The target is an IS110 family transposase from Pseudomonadota, or possibly one domain of it, and the binder is a nanobody.

Target sequence: MFYLGIDVCKKTLDCMLLDTSTGKAKSKSIPNTSAGFVQLLEWLAKQKAPDAHVVLEPTGVYHEPAALALSDAGLTLSLVNPAQARQFAHGLG

Starting nanobody: DVQLQESGGGLVQAGGSLRLSCAASGSTDLFIFMGWWRQAPGKEREFVARIIRTGGPYLADSVKGRFTISIDSAENTLALQMNRLKPEDTAVYYCFAVLENRYWGQGTQVTVSS

The target's site comprises a helical stretch from Ser34 to Ala45, another from Leu68 to Ala73, and loop residues Pro50, Asp51, Gly74 and Leu75. Numbering is sequential along each chain rather than by an antibody scheme. All structures and binding effects here, however plausible, are computed rather than measured. Each step modifies the parent sequence, meaning the best design so far.

## Step 1: Positions 33 and 54

The binder's Phe33, in CDR1, rests on target Leu41, Asp72 and Ala73; its Thr54, in CDR2, hydrogen-bonds to Glu42. Is Phe33Asp + Thr54Val predicted to favour binding or disfavour it?

Result: Disfavours it greatly. No reliable bound arrangement emerges. A charge facing hydrophobic surface, or the loss of threonine's hydroxyl, could be responsible.

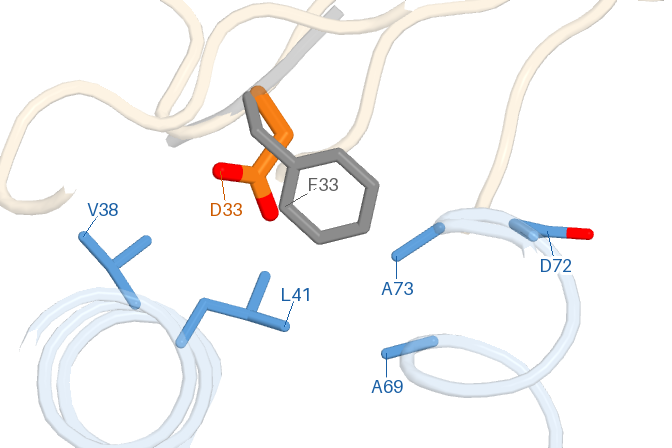
Phe33Asp overlaid on the parent's pose (old side chain gray, new orange), with target Leu41, Asp72 and Ala73 in blue. Each close-up shows one of several predicted models, with close polar atoms joined by dashes; some don't hold up in repeat predictions, and the text doesn't count them.

## Step 2: Positions 33 and 52

Binder Phe33 and CDR2's Ile52 both touch target Leu41. Would Phe33Leu + Ile52Arg likely compromise the binder's hold?

Result: Yes, a severe loss is predicted, and the binder's placement becomes uncertain. Charged arginine may suit Leu41 poorly, though it is not tested alone.

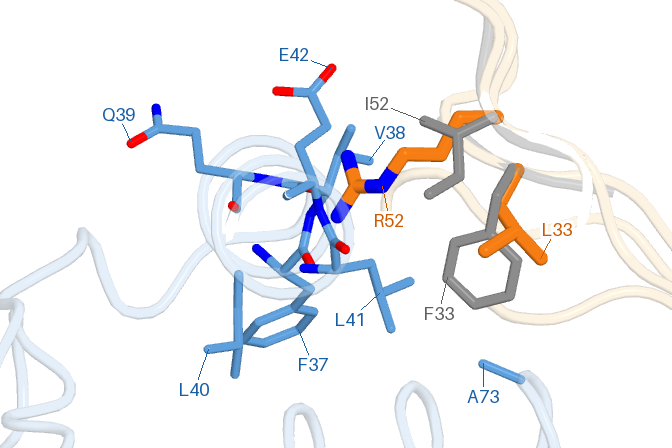
Phe33Leu + Ile52Arg overlaid on the parent's pose, near target Val38, Leu41 and Ala73.

## Step 3: Position 50

CDR2's Arg50 hydrogen-bonds to the backbone of target Pro50 and Ala73. Is the Arg50Lys variant expected to bind more tightly than the parent sequence?

Result: No, less tightly, with no dependable pose. Lysine keeps the charge but probably cannot bridge both backbone sites as arginine's branched tip does.

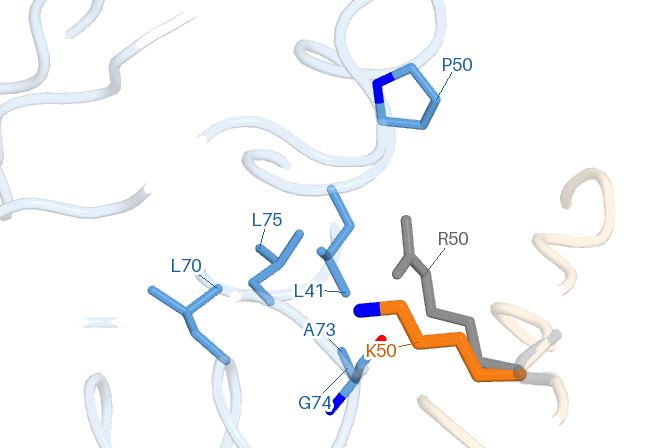
Arg50Lys overlaid on the parent's pose, near target Pro50 and Ala73.

## Step 4: Position 55

CDR2's Gly55 grazes target Glu42. Does Gly55Phe weaken or strengthen the modelled grip?

Result: Weakens it sharply, leaving the interface unresolved. The ring may crowd the target helix, or the loop may need glycine's flexibility.

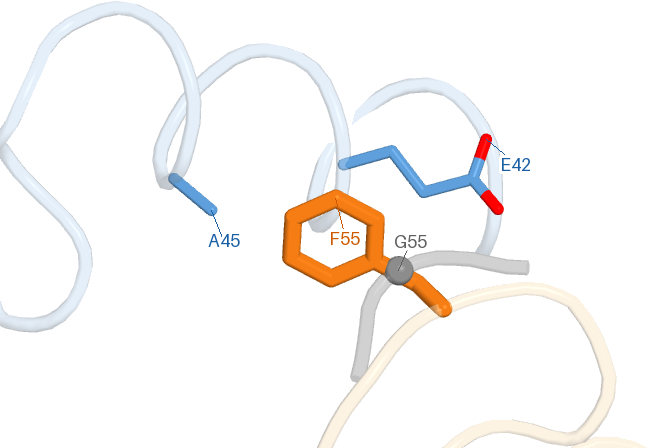
Gly55Phe beside target Glu42 and Ala45.

## Step 5: Positions 54 and 100

Binder Thr54 hydrogen-bonds to target Glu42, while CDR3's Glu100 brushes Ser34. With Thr54Arg + Glu100Leu, is predicted binding stronger or weaker?

Result: Much weaker. Arginine could in principle pair with Glu42, but no trustworthy complex appears, and either substitution may be at fault.

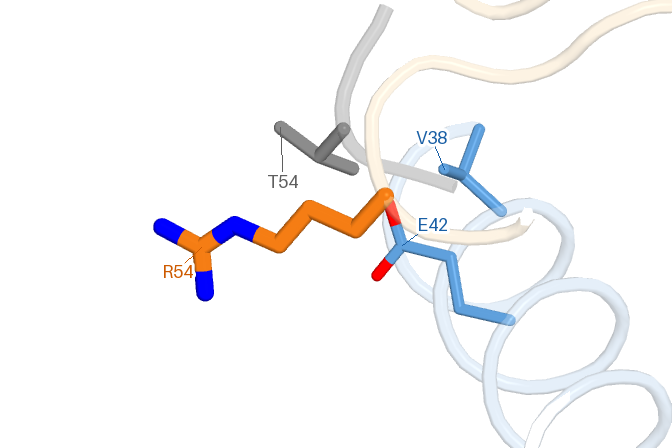
Thr54Arg beside target Val38 and Glu42.

## Step 6: Positions 32 and 102

CDR1's Ile32 lies against target Ser34 and Val38; CDR3's Arg102 touches Leu68 and forms a salt bridge with Asp72. Does Ile32Glu + Arg102Gly lose predicted affinity?

Result: Yes, a great deal, and the pose is unreliable. Glycine cannot maintain the salt bridge, although the glutamate may also contribute.

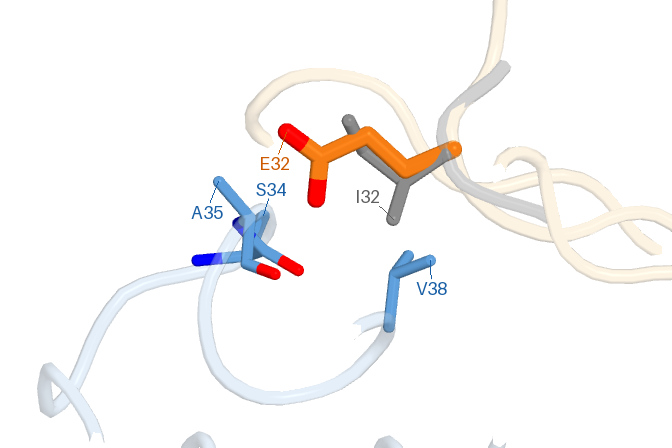
Ile32Glu overlaid on the parent's pose, near target Ser34 and Val38.

## Step 7: Positions 33 and 58

Binder Phe33 meets both target helices, and CDR2's Tyr58 covers target Pro50 and Asp51. Does Phe33Leu + Tyr58Arg favour or disfavour modelled binding?

Result: Disfavours it strongly. The binder cannot be placed with confidence. Aromatic rings sit well on proline, so losing tyrosine is a plausible cause.

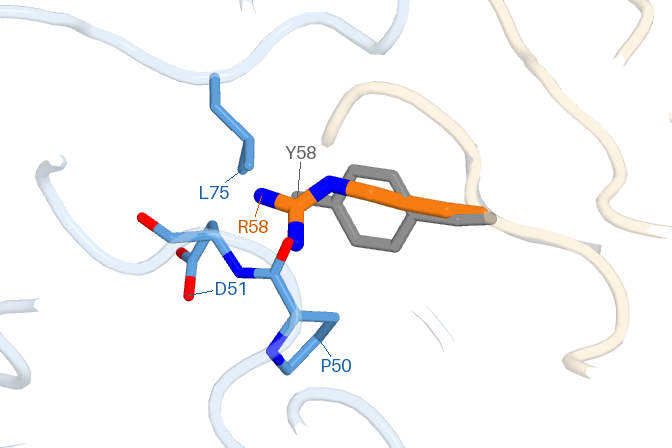
Tyr58Arg overlaid on the parent's pose, near target Pro50 and Asp51.

## Step 8: Positions 32 and 56

Binder Ile32 touches target Ser34 and Val38; CDR2's Gly56 has no lasting contact. Would Ile32Asp + Gly56Ile likely compromise the hold?

Result: Unlikely; the predicted hold tightens greatly, and both substitutions enter the parent sequence. Asp32 keeps both contacts and adds a hydrogen bond to Ser34, while Ile56 skims target Glu42 and Ala45. Binder Ile52 gains contact with Glu42, and Phe33 loses Asp72. Either the new bond or a better-seated CDR2 could explain the gain.

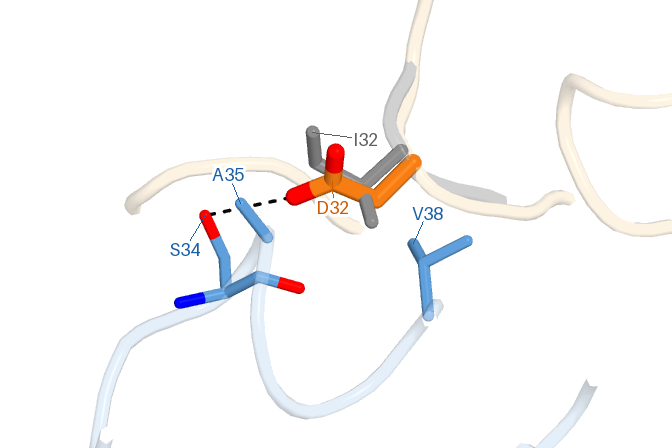
Ile32Asp beside target Ser34 and Val38.

## Step 9: Position 32

Binder Asp32 now bonds to target Ser34 and touches Val38. Is the Asp32Gly variant predicted to bind more tightly than its parent?

Result: Yes, more tightly, so glycine is kept. It only grazes Val38, so contacts do not explain the gain. Perhaps the loop benefits from greater backbone freedom.

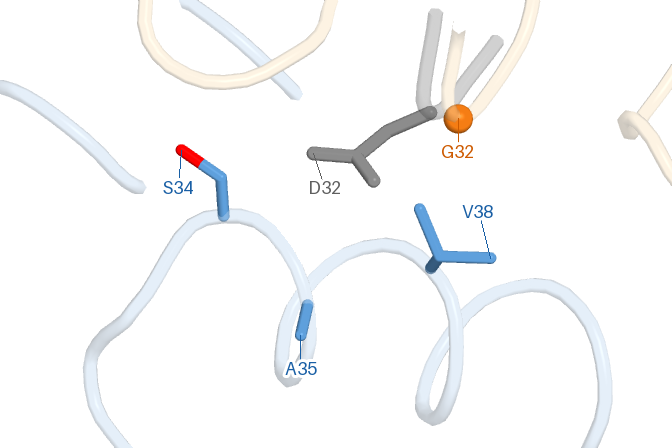
Asp32Gly beside target Ser34 and Val38.

## Step 10: Positions 52 and 96

Binder Ile52 presses on target Leu41 and Glu42, and CDR3's Phe96 on Asp72. Does Ile52Leu + Phe96Asp weaken or strengthen the computed grip?

Result: Weakens it greatly, with no credible docking. The new aspartate may repel Asp72, and leucine's different branching may fit less well.

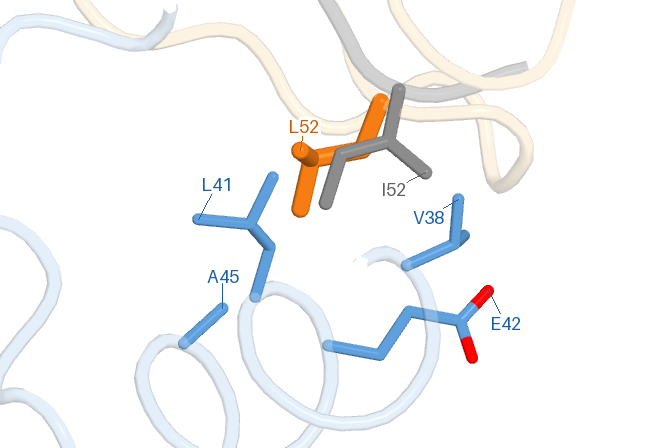
Ile52Leu overlaid on the parent's pose, near target Leu41 and Glu42.

## Step 11: Positions 32 and 99

Binder Gly32 hardly reaches target Val38; CDR3's Leu99 makes a backbone hydrogen bond to Ser34. With Gly32Met + Leu99Gln, is expected binding stronger or weaker?

Result: Weaker. Met32 contacts Ser34 and Val38, and Gln99 keeps the backbone bond. The added contact may not repay the loss of glycine, though glutamine's effect is not separated.

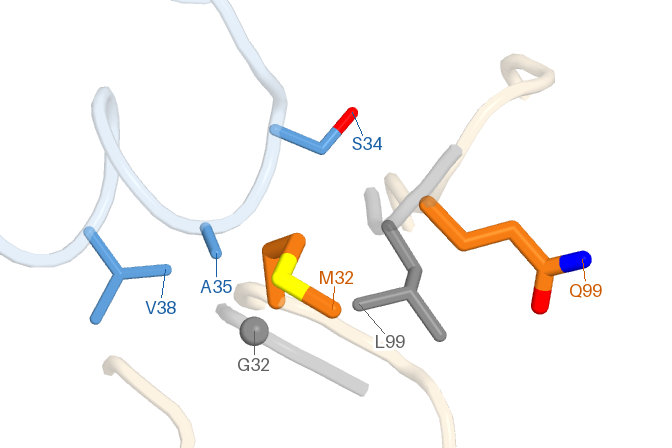
Gly32Met + Leu99Gln beside target Ser34 and Val38.

## Step 12: Position 102

Binder Arg102 touches target Leu68 and pairs with Asp72. Does the Arg102His variant lose predicted affinity?

Result: No, affinity is roughly preserved, and the parent keeps arginine. Histidine contacts target Leu68 and Ala69 and hydrogen-bonds to Asp72, while binder Leu99 settles against Ser34. Together these may offset the lost salt bridge.

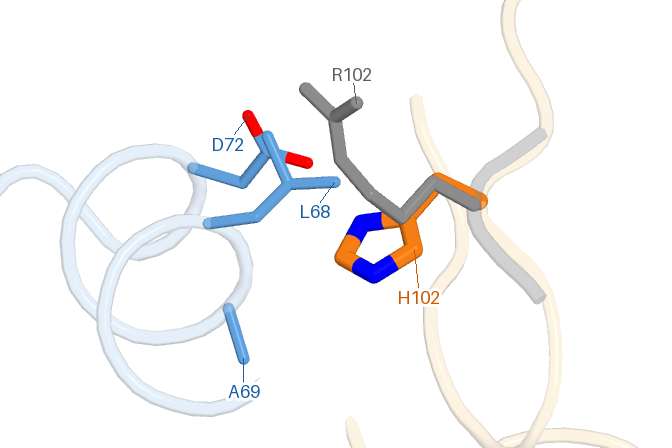
Arg102His beside target Leu68, Ala69 and Asp72.

## Step 13: Positions 33 and 99

Binder Phe33 now rests on target Leu41, Ala69 and Ala73, and Leu99's backbone bonds to Ser34. Does Phe33Leu + Leu99Asp favour or disfavour predicted binding?

Result: Favours it, and both are carried forward. Leu33 retains Leu41 and Ala73, Asp99 merely brushes Ser34, and binder Ile52 gains target Val38. Neither substitution can take sole credit. Leucine is evidently tolerated here, suggesting that the accompanying arginines hurt in steps 2 and 7, although that parent differed.

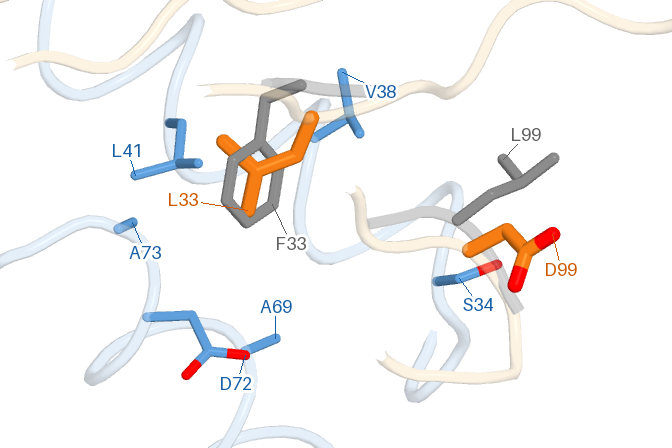
Phe33Leu + Leu99Asp beside target Ser34, Leu41 and Ala73.

## Step 14: Positions 99 and 102

Binder Asp99 skims target Ser34, while Arg102 engages Leu68 and Asp72. Would Asp99Ser + Arg102Lys likely compromise the hold?

Result: Yes, it is predicted to loosen. Ser99 regains the backbone bond to Ser34. Lys102 keeps the salt bridge but loses Leu68, and binder Val98 leaves Asp72. Charge pairing alone seems insufficient.

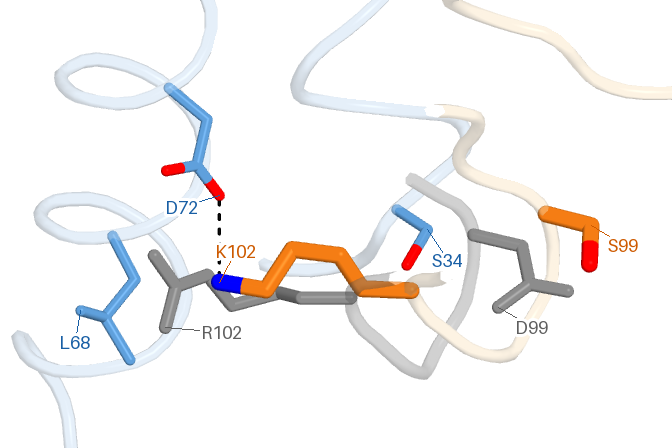
Asp99Ser + Arg102Lys beside target Ser34, Leu68 and Asp72.

## Step 15: Positions 99 and 102 again

Binder Asp99 still borders target Ser34, and Arg102 still pairs with Asp72. Is the Asp99Leu + Arg102Phe variant expected to bind more tightly than the parent?

Result: No, far less tightly. Leu99 grazes target Ser34 and Ala35. Phe102 lies on Ala69 and Asp72, perhaps covering the carboxylate without satisfying it. Binder Glu100 and Trp104 gain contacts, but Leu33 and Arg50 lose their packing against Ala73, and Ile52 against Val38.

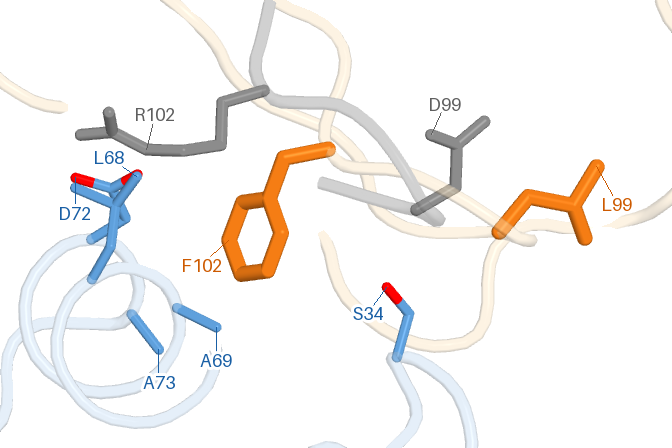
Asp99Leu + Arg102Phe beside target Ser34, Ala69 and Asp72.

## Step 16: Position 32

Binder Gly32 makes only glancing contact with target Val38. Does Gly32Thr weaken or strengthen the modelled grip?

Result: Weakens it greatly. Thr32 sits against Val38 and binder Thr54 bonds to Glu42, but Leu33 loses target Leu41 and Ile52 loses Val38. A branched side chain here may displace neighbouring hydrophobic contacts.

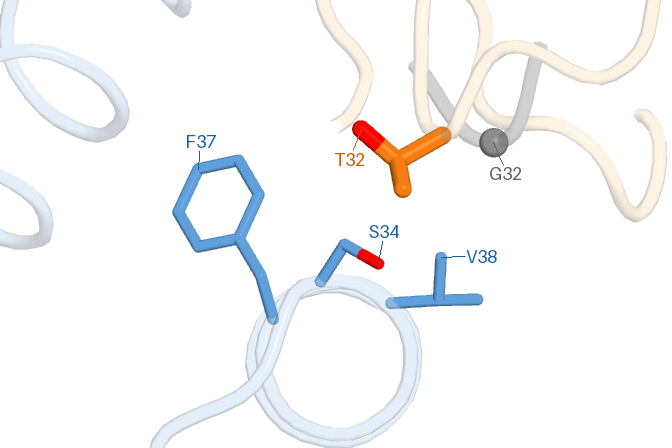
Gly32Thr beside target Ser34, Phe37 and Val38.

## Step 17: Position 33

Binder Leu33 touches target Leu41 and Ala73. Does the Leu33Ile variant lose computed affinity?

Result: No, it stays about equal, and the parent keeps leucine. Ile33 retains only Leu41, but binder Val98 reaches target Ala69 and Trp104 reaches Asp72, possibly compensating.

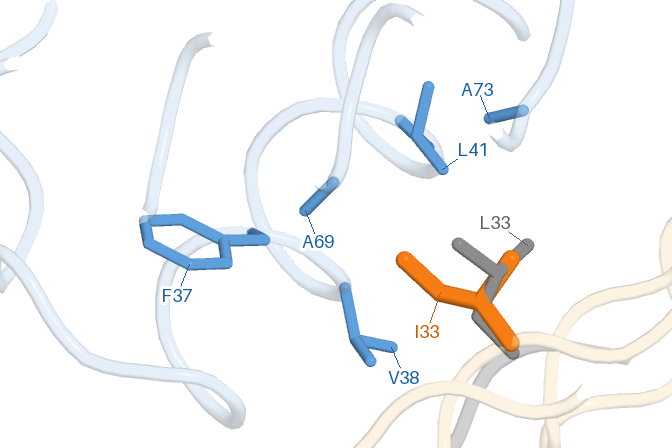
Leu33Ile beside target Leu41, Ala69 and Ala73.

## Step 18: Positions 58 and 102

Binder Tyr58 covers target Pro50 and Asp51, while Arg102 holds Leu68 and Asp72. With Tyr58Asn + Arg102Thr, is predicted binding stronger or weaker?

Result: Weaker. Asn58 touches Pro50 and hydrogen-bonds to Asp51, and Thr102 bonds to Asp72. These bonds may not replace the ring, salt bridge and Leu68 contact. Binder Asp61 also approaches target Asp51, possibly adding repulsion.

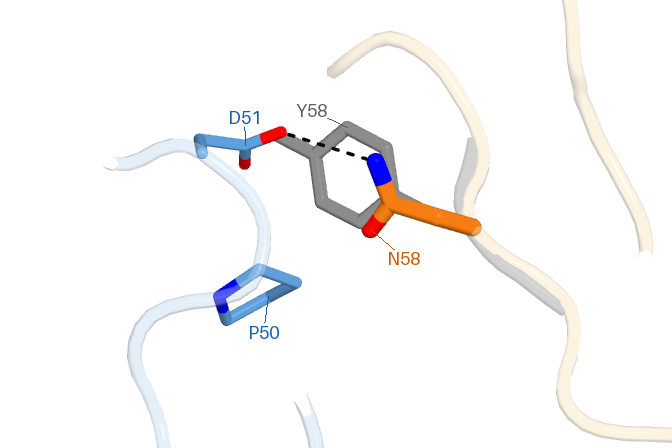
Tyr58Asn beside target Pro50 and Asp51.

## What this target wants

The best design comes from step 13. It carries Ile32Gly + Phe33Leu + Gly56Ile + Leu99Asp and is predicted to bind far better than the start.

Final sequence: DVQLQESGGGLVQAGGSLRLSCAASGSTDLFGLMGWWRQAPGKEREFVARIIRTGIPYLADSVKGRFTISIDSAENTLALQMNRLKPEDTAVYYCFAVDENRYWGQGTQVTVSS

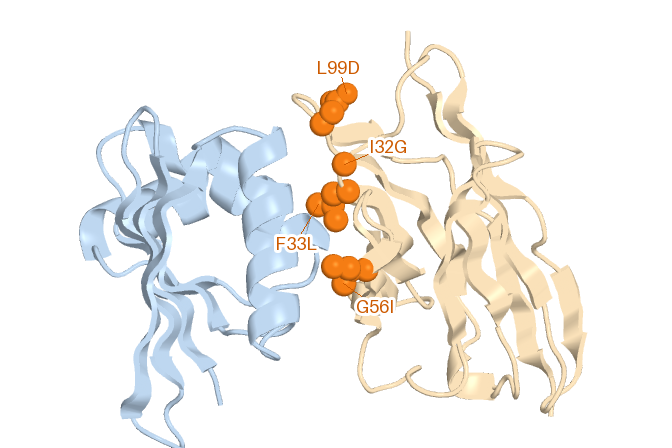
The final complex, with the target pale blue, the binder pale orange and the changed side chains as orange spheres.

The predictions favour hydrophobic binder residues facing target Leu41: leucine or isoleucine at 33 and isoleucine at 52. Beside them, Arg50 bonds to the target backbone and Tyr58 covers target Pro50. Framework Phe47 rests on target Ala73 and Gly74, while binder Trp37, Phe96 and Val98 surround Asp72. Binder position 102 does best with arginine or histidine, each offering Asp72 a polar partner while reaching Leu68.

At the binder's edge, glycine is favoured at 32, whereas Ile56 and Asp99 are supported only as members of pairs. The predictions argue against bulk at 55 and lysine at 50 and, less certainly, against charges at 33, 52 or 96. Extra peripheral contacts appear not to pay when they disturb the hydrophobic centre.